# A nanobody against a bacterial toxin, mutation by mutation

An aspartate on a helix, flanked by other acidic residues and near a pair of tyrosines, marks the site considered here. It belongs to the toxin component of a toxin-antitoxin system from the Rhizobium/Agrobacterium group, and the binder is a 117-residue nanobody.

Target sequence: MTEKKVAHYPLEDVFACIDEDDVRATYTAYDGADDLGIETLDEMCEVIRKLTSGDLHKSMTTHADDTIWQDVYRPFIDATTQAYIKLTITNGLLIVSFKEK

Starting nanobody: DVQLVESGGGVVQPGGSLRLSCVASGYDFSSASFGWYRQAPGKEREKVAHISINGRPYYADSAKGRFTISRDESKNTVYLQMNSLRPEDTAAYYCRAFDREDGELYWGQGTLVTVSS

Predicted complex (target, then binder):
């Protein structure tokens, strides 16, 4: 597993996937978002659309395949709530995790 | 068919309390999450509170510390306990359900809350 402090997938590519409706989320992401009052895929995308490079925490490869990168963002979604959002681009945008930090 | 019926609205003085109820029918209550939304005249509808499938509550900043959402599986009912009410809480309050199984959103018809200044 490798880590870096810059995004592997530029946010403009993430936003392009959203603009094309080429997005999906894991069951784990749906569960975590639900606990934050964020229910639909469109609602998750609204949060992701507001990400900036300053929200990036790290980028890392998976344990199973060190050629697959995942970008972790930790944005504030309201005054007191910080989210943990893990993204990858593989045949479109995949929201791997979406939960409270 | 999914139905959500809100009740418990009314007129209350500032500092008062109300308990809203949302009775759900027509689907598996345990597979849905629920939210309370409100809309004041001339304003957009806004989220007030949410309760997840797993029973975890979430509150908008305007509701924190004053409102409590809960769910009662035995009655297929979601509640919003509203305390320390203020005139700015005056709105129509709507229950919303999201059923993860069918991916659909369902809305109640609303219940009116008026807090006199």
């Amino acid at each position: 597993m490798t880590e870096k402090k810059v995004a592997h997938y530029p946010l403009e590519d993430v936003f392009a996937c959203i603009d094309e409706d080429d997005v999906r989320a894991t069951y784990t992401a749906y569960d975590g978002a639900d606990d934050l009052g964020i229910e639909t895929l469109d609602e998750m995308c609204e949060v992701i659309r507001k990400l900036t490079s300053g929200d990036l925490h790290k980028s890392m490869t998976t344990h199973a395949d060190d050629t697959i990168w995942q970008d972790v963002y930790r944005p504030f979604i309201d005054a007191t709530t910080q989210a943990y959002i893990k993204l990858t681009i593989t045949n479109g945008l995949l929201i791997v995790s979406f939960k409270e930090k | 068919d999914v139905q959500l019926v809100e009740s418990g609205g009314g007129v209350v003085q500032p500092g008062g309390s109300l308990r809203l109820s949302c009775v759900a029918s027509g689907y598996d209550f345990s597979s849905a999450s629920f939210g309370w939304y409100r809309q004041a005249p001339g304003k957009e509808r806004e989220k007030v509170a949410h309760i997840s499938i797993n029973g975890r509550p979430y509150y908008a900043d305007s509701a924190k510390g004053r409102f409590t959402i809960s769910r009662d599986e035995s009655k297929n009912t979601v509640y919003l306990q509203m305390n320390s009410l203020r005139p700015e809480d005056t709105a129509a309050y709507y229950c919303r359900a999201f059923d993860r199984e069918d991916g659909e959103l369902y809305w109640g018809q609303g219940t009116l809350v008026t807090v006199s200044s």

All structures and outcomes here come from computation, and no affinity has been measured. Numbering runs sequentially along each chain, without an antibody scheme. Every mutation is in the binder, and each mutant is built on and compared with the template, the best design so far.

## 1. Serine 33 and leucine 105

What mutating serine 33 to isoleucine and leucine 105 to proline does, basically, is reduce predicted binding sharply. In the template, Ser33 in CDR1 hydrogen-bonds to the target's Asp34 and Glu39, while Leu105 in CDR3 rests against its Thr40. The mutant has no reliable docked structure. Isoleucine lacks a hydroxyl and proline constrains the backbone, so either could be responsible.

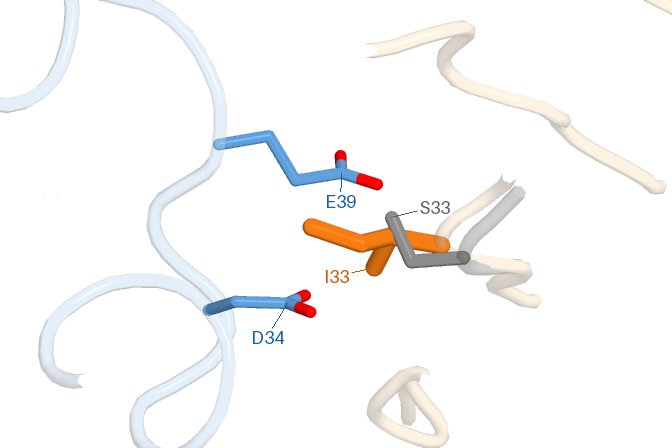
Serine 33 to isoleucine, overlaid on the template's pose near Asp34 and Glu39, with the old side chain gray, the new one orange and target residues blue. Here and below, any dashes link polar atoms that lie close in one sampled model; the text follows the consensus of the predictions, so the two can differ.

## 2. Serine 52 and asparagine 54

With serine 52 changed to alanine and asparagine 54 to tyrosine, the nanobody is predicted to be a roughly equivalent binder. Both lie in CDR2. Ser52 touches the target's Asp34 and hydrogen-bonds to its Asp35, whereas alanine keeps only the Asp34 contact. Asn54 has no steady partner, and tyrosine merely grazes the target's Asp31. The serine hydroxyl seems dispensable in this pairing, and the template stays.

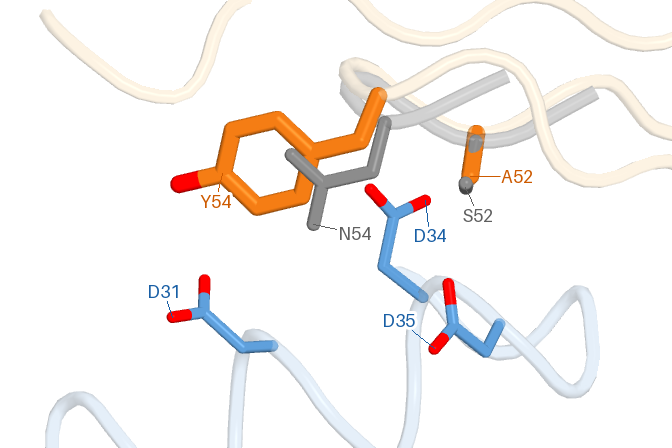
Serine 52 to alanine and asparagine 54 to tyrosine, with the target's Asp31, Asp34 and Asp35.

## 3. Histidine 50 and arginine 56

In CDR2, histidine 50 to arginine with arginine 56 to histidine greatly weakens predicted binding. His50 hydrogen-bonds to the side chain and backbone of the target's Asp34 and lies against its Gly37 and Glu39, while Arg56 leans on its Asp35. No convincing complex emerges after the swap. Arginine's charge suits an acidic surface, but its length may not fit position 50, and the loss of Arg56 may also contribute.

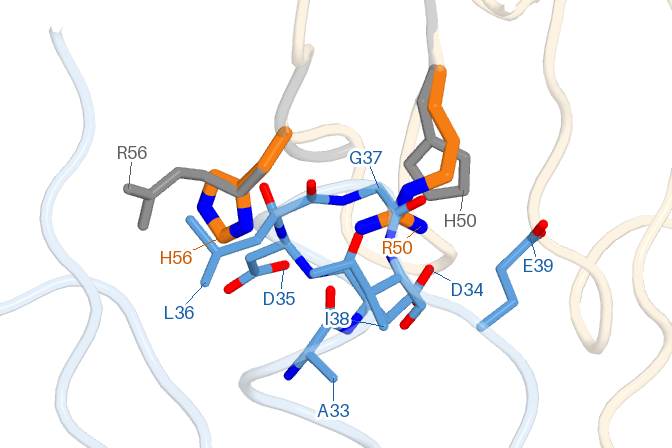
Histidine 50 to arginine and arginine 56 to histidine, overlaid on the template's pose along target residues Ala33 to Glu39.

## 4. Serine 52 and tyrosine 58

Next to the template, the mutant with serine 52 to tyrosine and tyrosine 58 to threonine is expected to bind far worse. Ser52 sits close against the target's Asp34 and Asp35, where a ring may be too bulky. Threonine may fall short of the target's Leu36 and Asp78, which Tyr58 reaches from CDR2. The mutant's placement is uncertain, and the two effects cannot be separated.

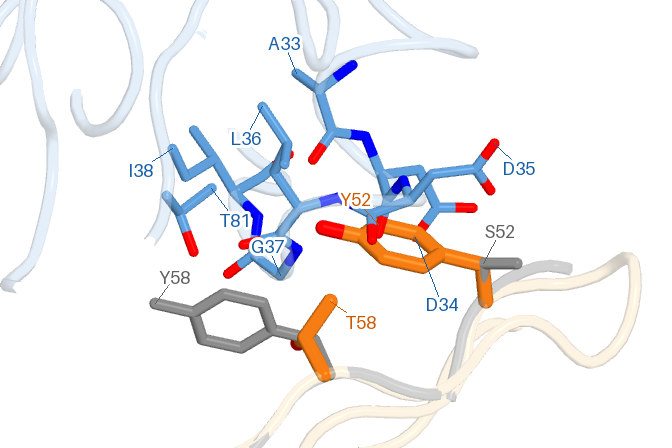
Serine 52 to tyrosine and tyrosine 58 to threonine, overlaid on the template's pose near the target's Asp34, Asp35, Leu36 and Thr81.

## 5. Serine 33

What serine 33 to leucine does is cut predicted binding severely, leaving no dependable docking. This single mutation replaces a small hydrogen-bond donor with a larger hydrocarbon beside the target's Asp34 and Glu39. Crowding carboxylates without offering them a partner is probably costly, and the same problem could account for mutant 1.

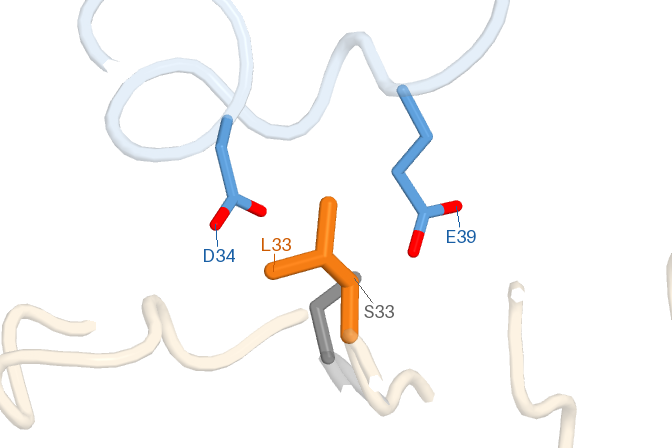
Serine 33 to leucine, overlaid on the template's pose beside the target's Asp34 and Glu39.

## 6. Serine 52 and phenylalanine 98

With serine 52 changed to glycine and phenylalanine 98 to serine, the nanobody is modelled as a far inferior binder, with no trustworthy complex. Glycine removes the side chain facing the target's Asp34 and Asp35 and may loosen CDR2. Serine removes the CDR3 ring that covers the target's Glu39 and Thr40. The tolerance of alanine at 52 points suspicion toward position 98, without settling the matter.

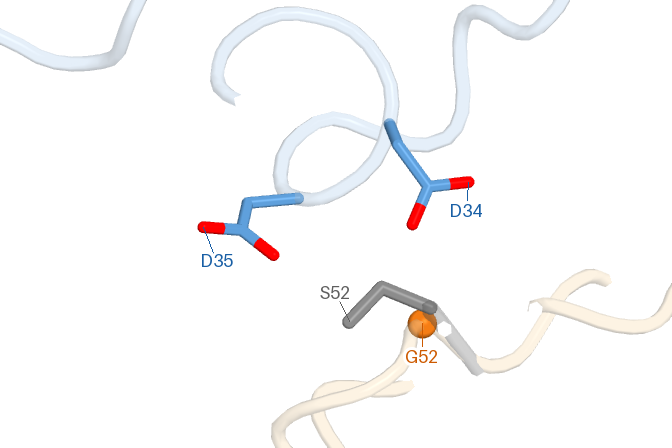
Serine 52 to glycine, with the target's Asp34 and Asp35.

## 7. Arginine 96

In CDR3, arginine 96 to lysine leaves predicted binding about as it is. Arg96 forms salt bridges with the target's Glu39 and Glu43, and lysine keeps only the one to Glu39. The binder's Ser33 also loses its hydrogen bond to the target's Asp34. A positive charge near Glu39 appears sufficient here, but without a gain the template keeps arginine.

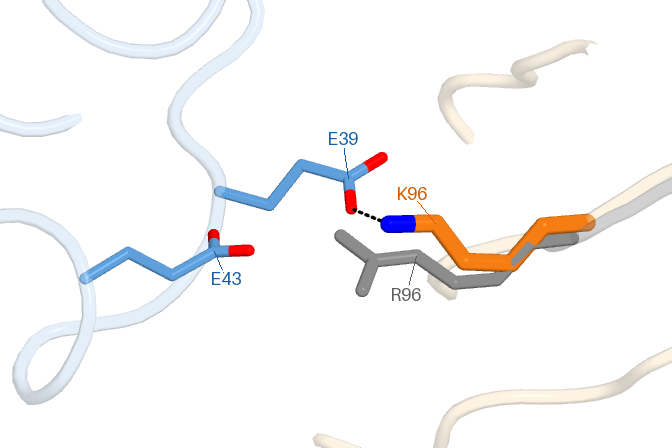
Arginine 96 to lysine, with the target's Glu39 and Glu43.

## 8. Phenylalanine 98

Compared with the template, the phenylalanine 98 to valine mutant is predicted to bind much worse, and it finds no reliable position on the target. Valine is still hydrophobic, but presumably too short to cover the target's Glu39 and Thr40 as the ring does. Loss of that broad surface would also fit mutant 6.

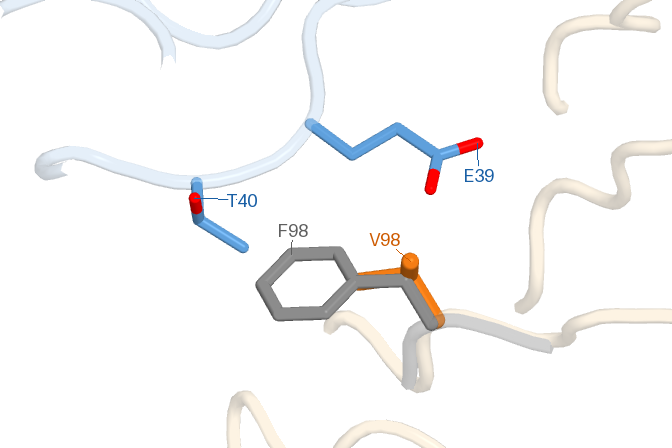
Phenylalanine 98 to valine, with the target's Glu39 and Thr40.

## 9. Isoleucine 53

What isoleucine 53 to threonine does is reduce predicted binding. This CDR2 residue hydrogen-bonds through its backbone to the target's Asp34, and threonine keeps that bond while adding another. Elsewhere, the binder's Lys64 gains a salt bridge to the target's Asp78, and the binder's Arg100 loses its bridge to Asp34. These exchanges do not clearly explain the decline, but they show that an added hydrogen bond need not help.

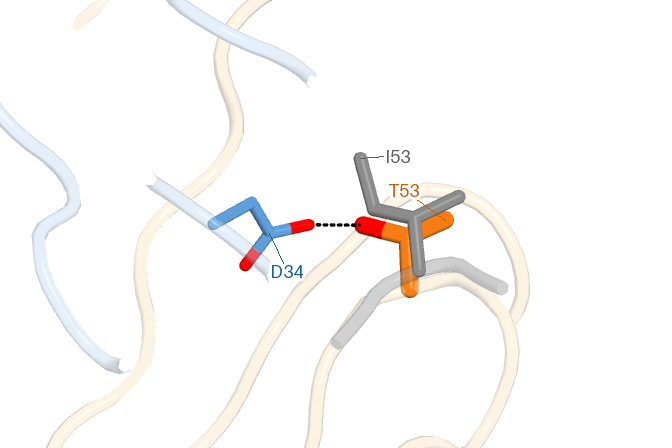
Isoleucine 53 to threonine, with the target's Asp34.

## 10. Isoleucine 53 and arginine 96

With isoleucine 53 changed to leucine and arginine 96 to isoleucine, the nanobody is expected to be a much poorer binder. No credible complex is found. Leucine could in principle keep the backbone bond to the target's Asp34, whereas isoleucine at 96 cannot form salt bridges with its Glu39 and Glu43. The lost charge is a plausible cause, although position 53 is sensitive too.

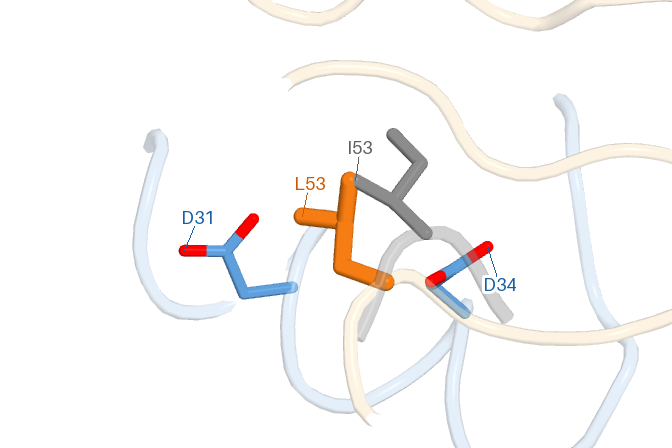
Isoleucine 53 to leucine, with the target's Asp31 and Asp34.

## 11. Glutamate 101 and glycine 103

In CDR3, glutamate 101 to arginine with glycine 103 to aspartate strengthens predicted binding. Neither original residue has a steady target contact. Arg101 only brushes the target's Tyr27, but Asp103 packs against its Tyr30 and Thr40 and hydrogen-bonds to Tyr30 and the Leu41 backbone. The binder's Phe98 now reaches Tyr30 too, and its Arg100 lies against Tyr27 and Asp31.

Across the interface, the binder's Tyr58 and Lys64 lose their hydrogen bonds to the target's Asp78 and Thr80, while the binder's Asp61 no longer sits near the like-charged Asp78. Broader CDR3 contact may explain the gain, though neither mutation can be credited alone. Both enter the template.

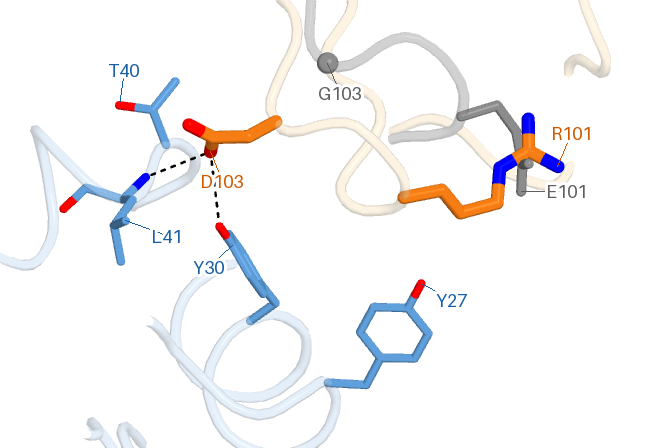
Glutamate 101 to arginine and glycine 103 to aspartate, with the target's Tyr27, Tyr30, Thr40 and Leu41.

## 12. Tyrosine 58

Next to the new template, the tyrosine 58 to arginine mutant is predicted to bind better. Tyr58 by now only skims the target's Leu36 and Gly37. Arginine packs against Leu36 and hydrogen-bonds to its backbone, and the binder's Asn54 gains a hydrogen bond to the target's Asp35. A long, flexible, positive donor plausibly suits this acidic surface. Arg58 is carried forward.

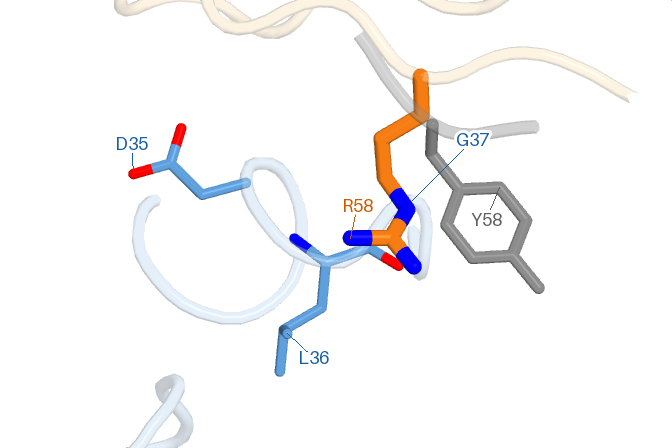
Tyrosine 58 to arginine, with the target's Asp35, Leu36 and Gly37.

## 13. Serine 33

What serine 33 to aspartate does is lower predicted binding drastically, with no well-defined complex. The hydroxyl that bonds to the target's Asp34 and Glu39 gives way to a carboxylate that should repel them. Taken with isoleucine and leucine, this suggests that the position needs a small, neutral donor.

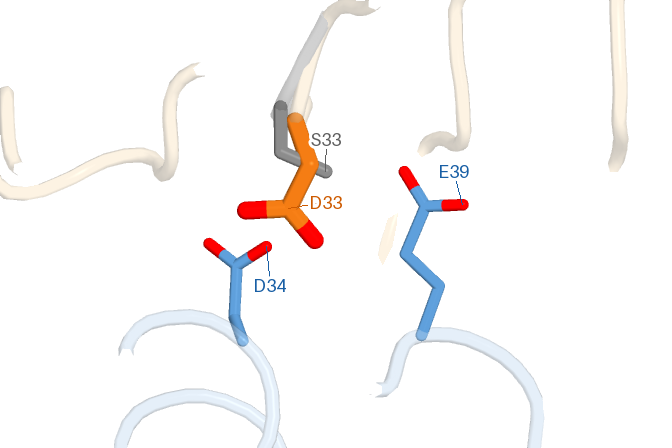
Serine 33 to aspartate, overlaid on the template's pose beside the target's Asp34 and Glu39.

## 14. Histidine 50 and phenylalanine 98

With histidine 50 changed to tyrosine and phenylalanine 98 to valine, the nanobody is computed to be a far weaker binder, and its docking is unresolved. In this template, His50 hydrogen-bonds to the target's Asp34 and Glu39, and Phe98 spans its Tyr30, Glu39 and Thr40. Valine alone is very damaging in mutant 8, so this result says little about tyrosine at 50.

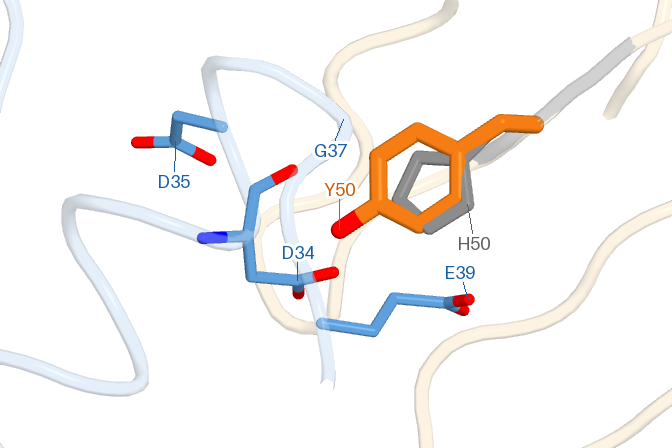
Histidine 50 to tyrosine, overlaid on the template's pose near the target's Asp34, Asp35, Gly37 and Glu39.

## 15. Leucine 105

In CDR3, leucine 105 to threonine weakens predicted binding. Leucine packs against the target's Thr40, which the shorter, more polar threonine scarcely reaches. Nonpolar contact at this spot seems to contribute, so leucine stays.

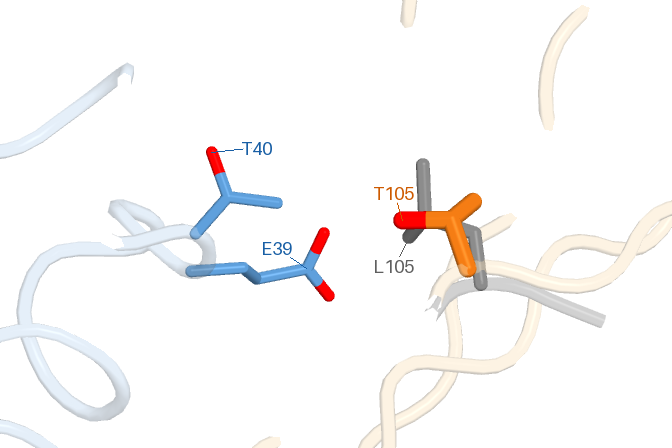
Leucine 105 to threonine, with the target's Glu39 and Thr40.

## 16. Aspartate 103

Against the template, the aspartate 103 to phenylalanine mutant is expected to bind better. It gives up aspartate's hydrogen bonds to the target's Tyr30 and Leu41 and its contact with Thr40, settling instead against Tyr27 and Tyr30. The binder's Arg58 gains a hydrogen bond to the target's Thr81. Meanwhile, the binder's His50, Asn54 and Arg100 lose their respective links to the target's Glu39, Asp35 and Tyr27.

Aromatic packing, along with one less negative charge facing an acidic target, probably outweighs these losses. Phe103 joins the template.

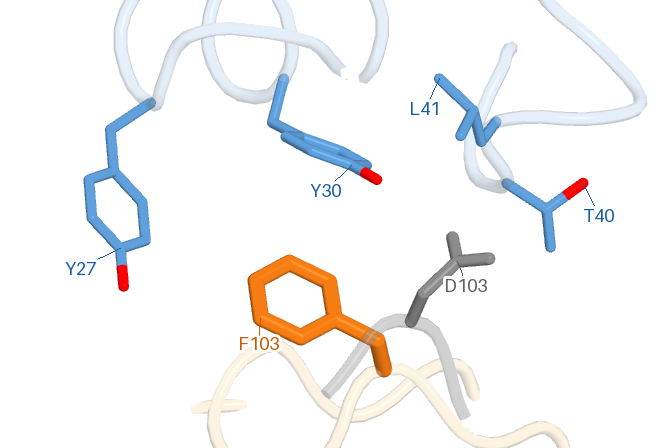
Aspartate 103 to phenylalanine, with the target's Tyr27, Tyr30, Thr40 and Leu41.

## 17. Histidine 50

What histidine 50 to leucine does is reduce predicted binding greatly. Leucine still touches the target's Gly37, but loses the hydrogen bonds to Asp34 and the contact with Glu39. The binder's Ser52 lets go of the target's Asp35, and its Arg58 shifts its backbone partner from Leu36 to Asp35. Histidine's compact polar ring seems to hold CDR2 in place, so it is retained.

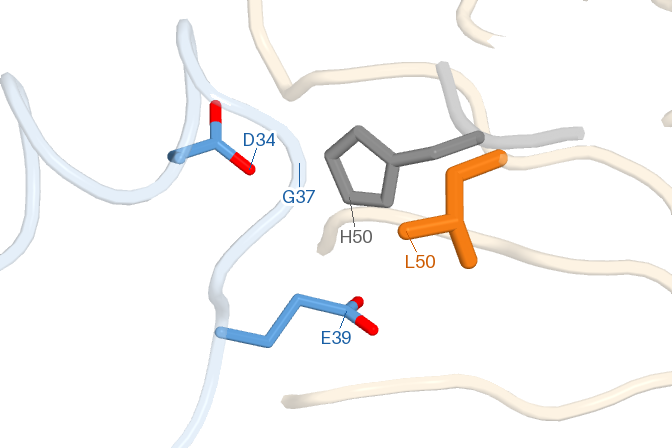
Histidine 50 to leucine, with the target's Asp34, Gly37 and Glu39.

## What the target wants

The best design is mutant 16, predicted to bind far better than the start and with a confidently modelled interface. It carries tyrosine 58 to arginine, glutamate 101 to arginine and glycine 103 to phenylalanine.

Final nanobody: DVQLVESGGGVVQPGGSLRLSCVASGYDFSSASFGWYRQAPGKEREKVAHISINGRPRYADSAKGRFTISRDESKNTVYLQMNSLRPEDTAAYYCRAFDRRDFELYWGQGTLVTVSS

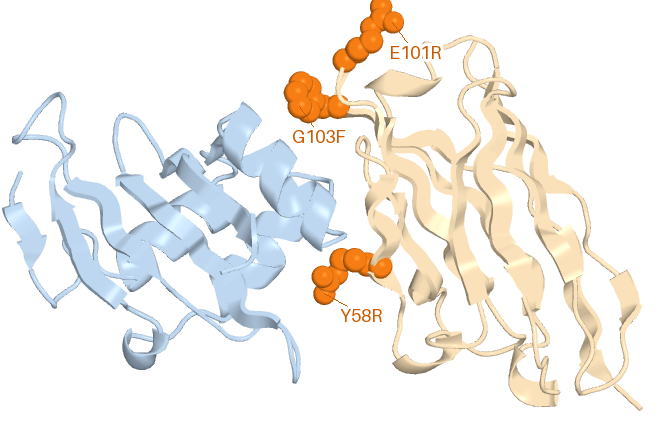
The whole final complex, with the target pale blue, the binder pale orange and side chains that differ from the start as orange spheres.

Around the target's Asp34 and Glu39, the predictions favor compact hydrogen-bond donors, the binder's Ser33 and His50, with isoleucine kept at 53 and a small residue at 52. They also favor positive charge facing the target's acids. Either arginine or lysine serves at binder position 96, opposite Glu39. In the final model, the binder's Lys47, Arg56, Arg58 and Arg100 pair with the target's Glu39, Glu100, Asp78 and Asp31, respectively, although among these only Arg58 is tested alone.

Over the target's Tyr27, Tyr30 and Thr40, the predictions favor large nonpolar side chains: phenylalanine at binder positions 98 and 103, and leucine at 105. They disfavor bulk or negative charge at 33, a purely hydrocarbon side chain at 50, threonine at 53, and smaller residues at 98 or 105.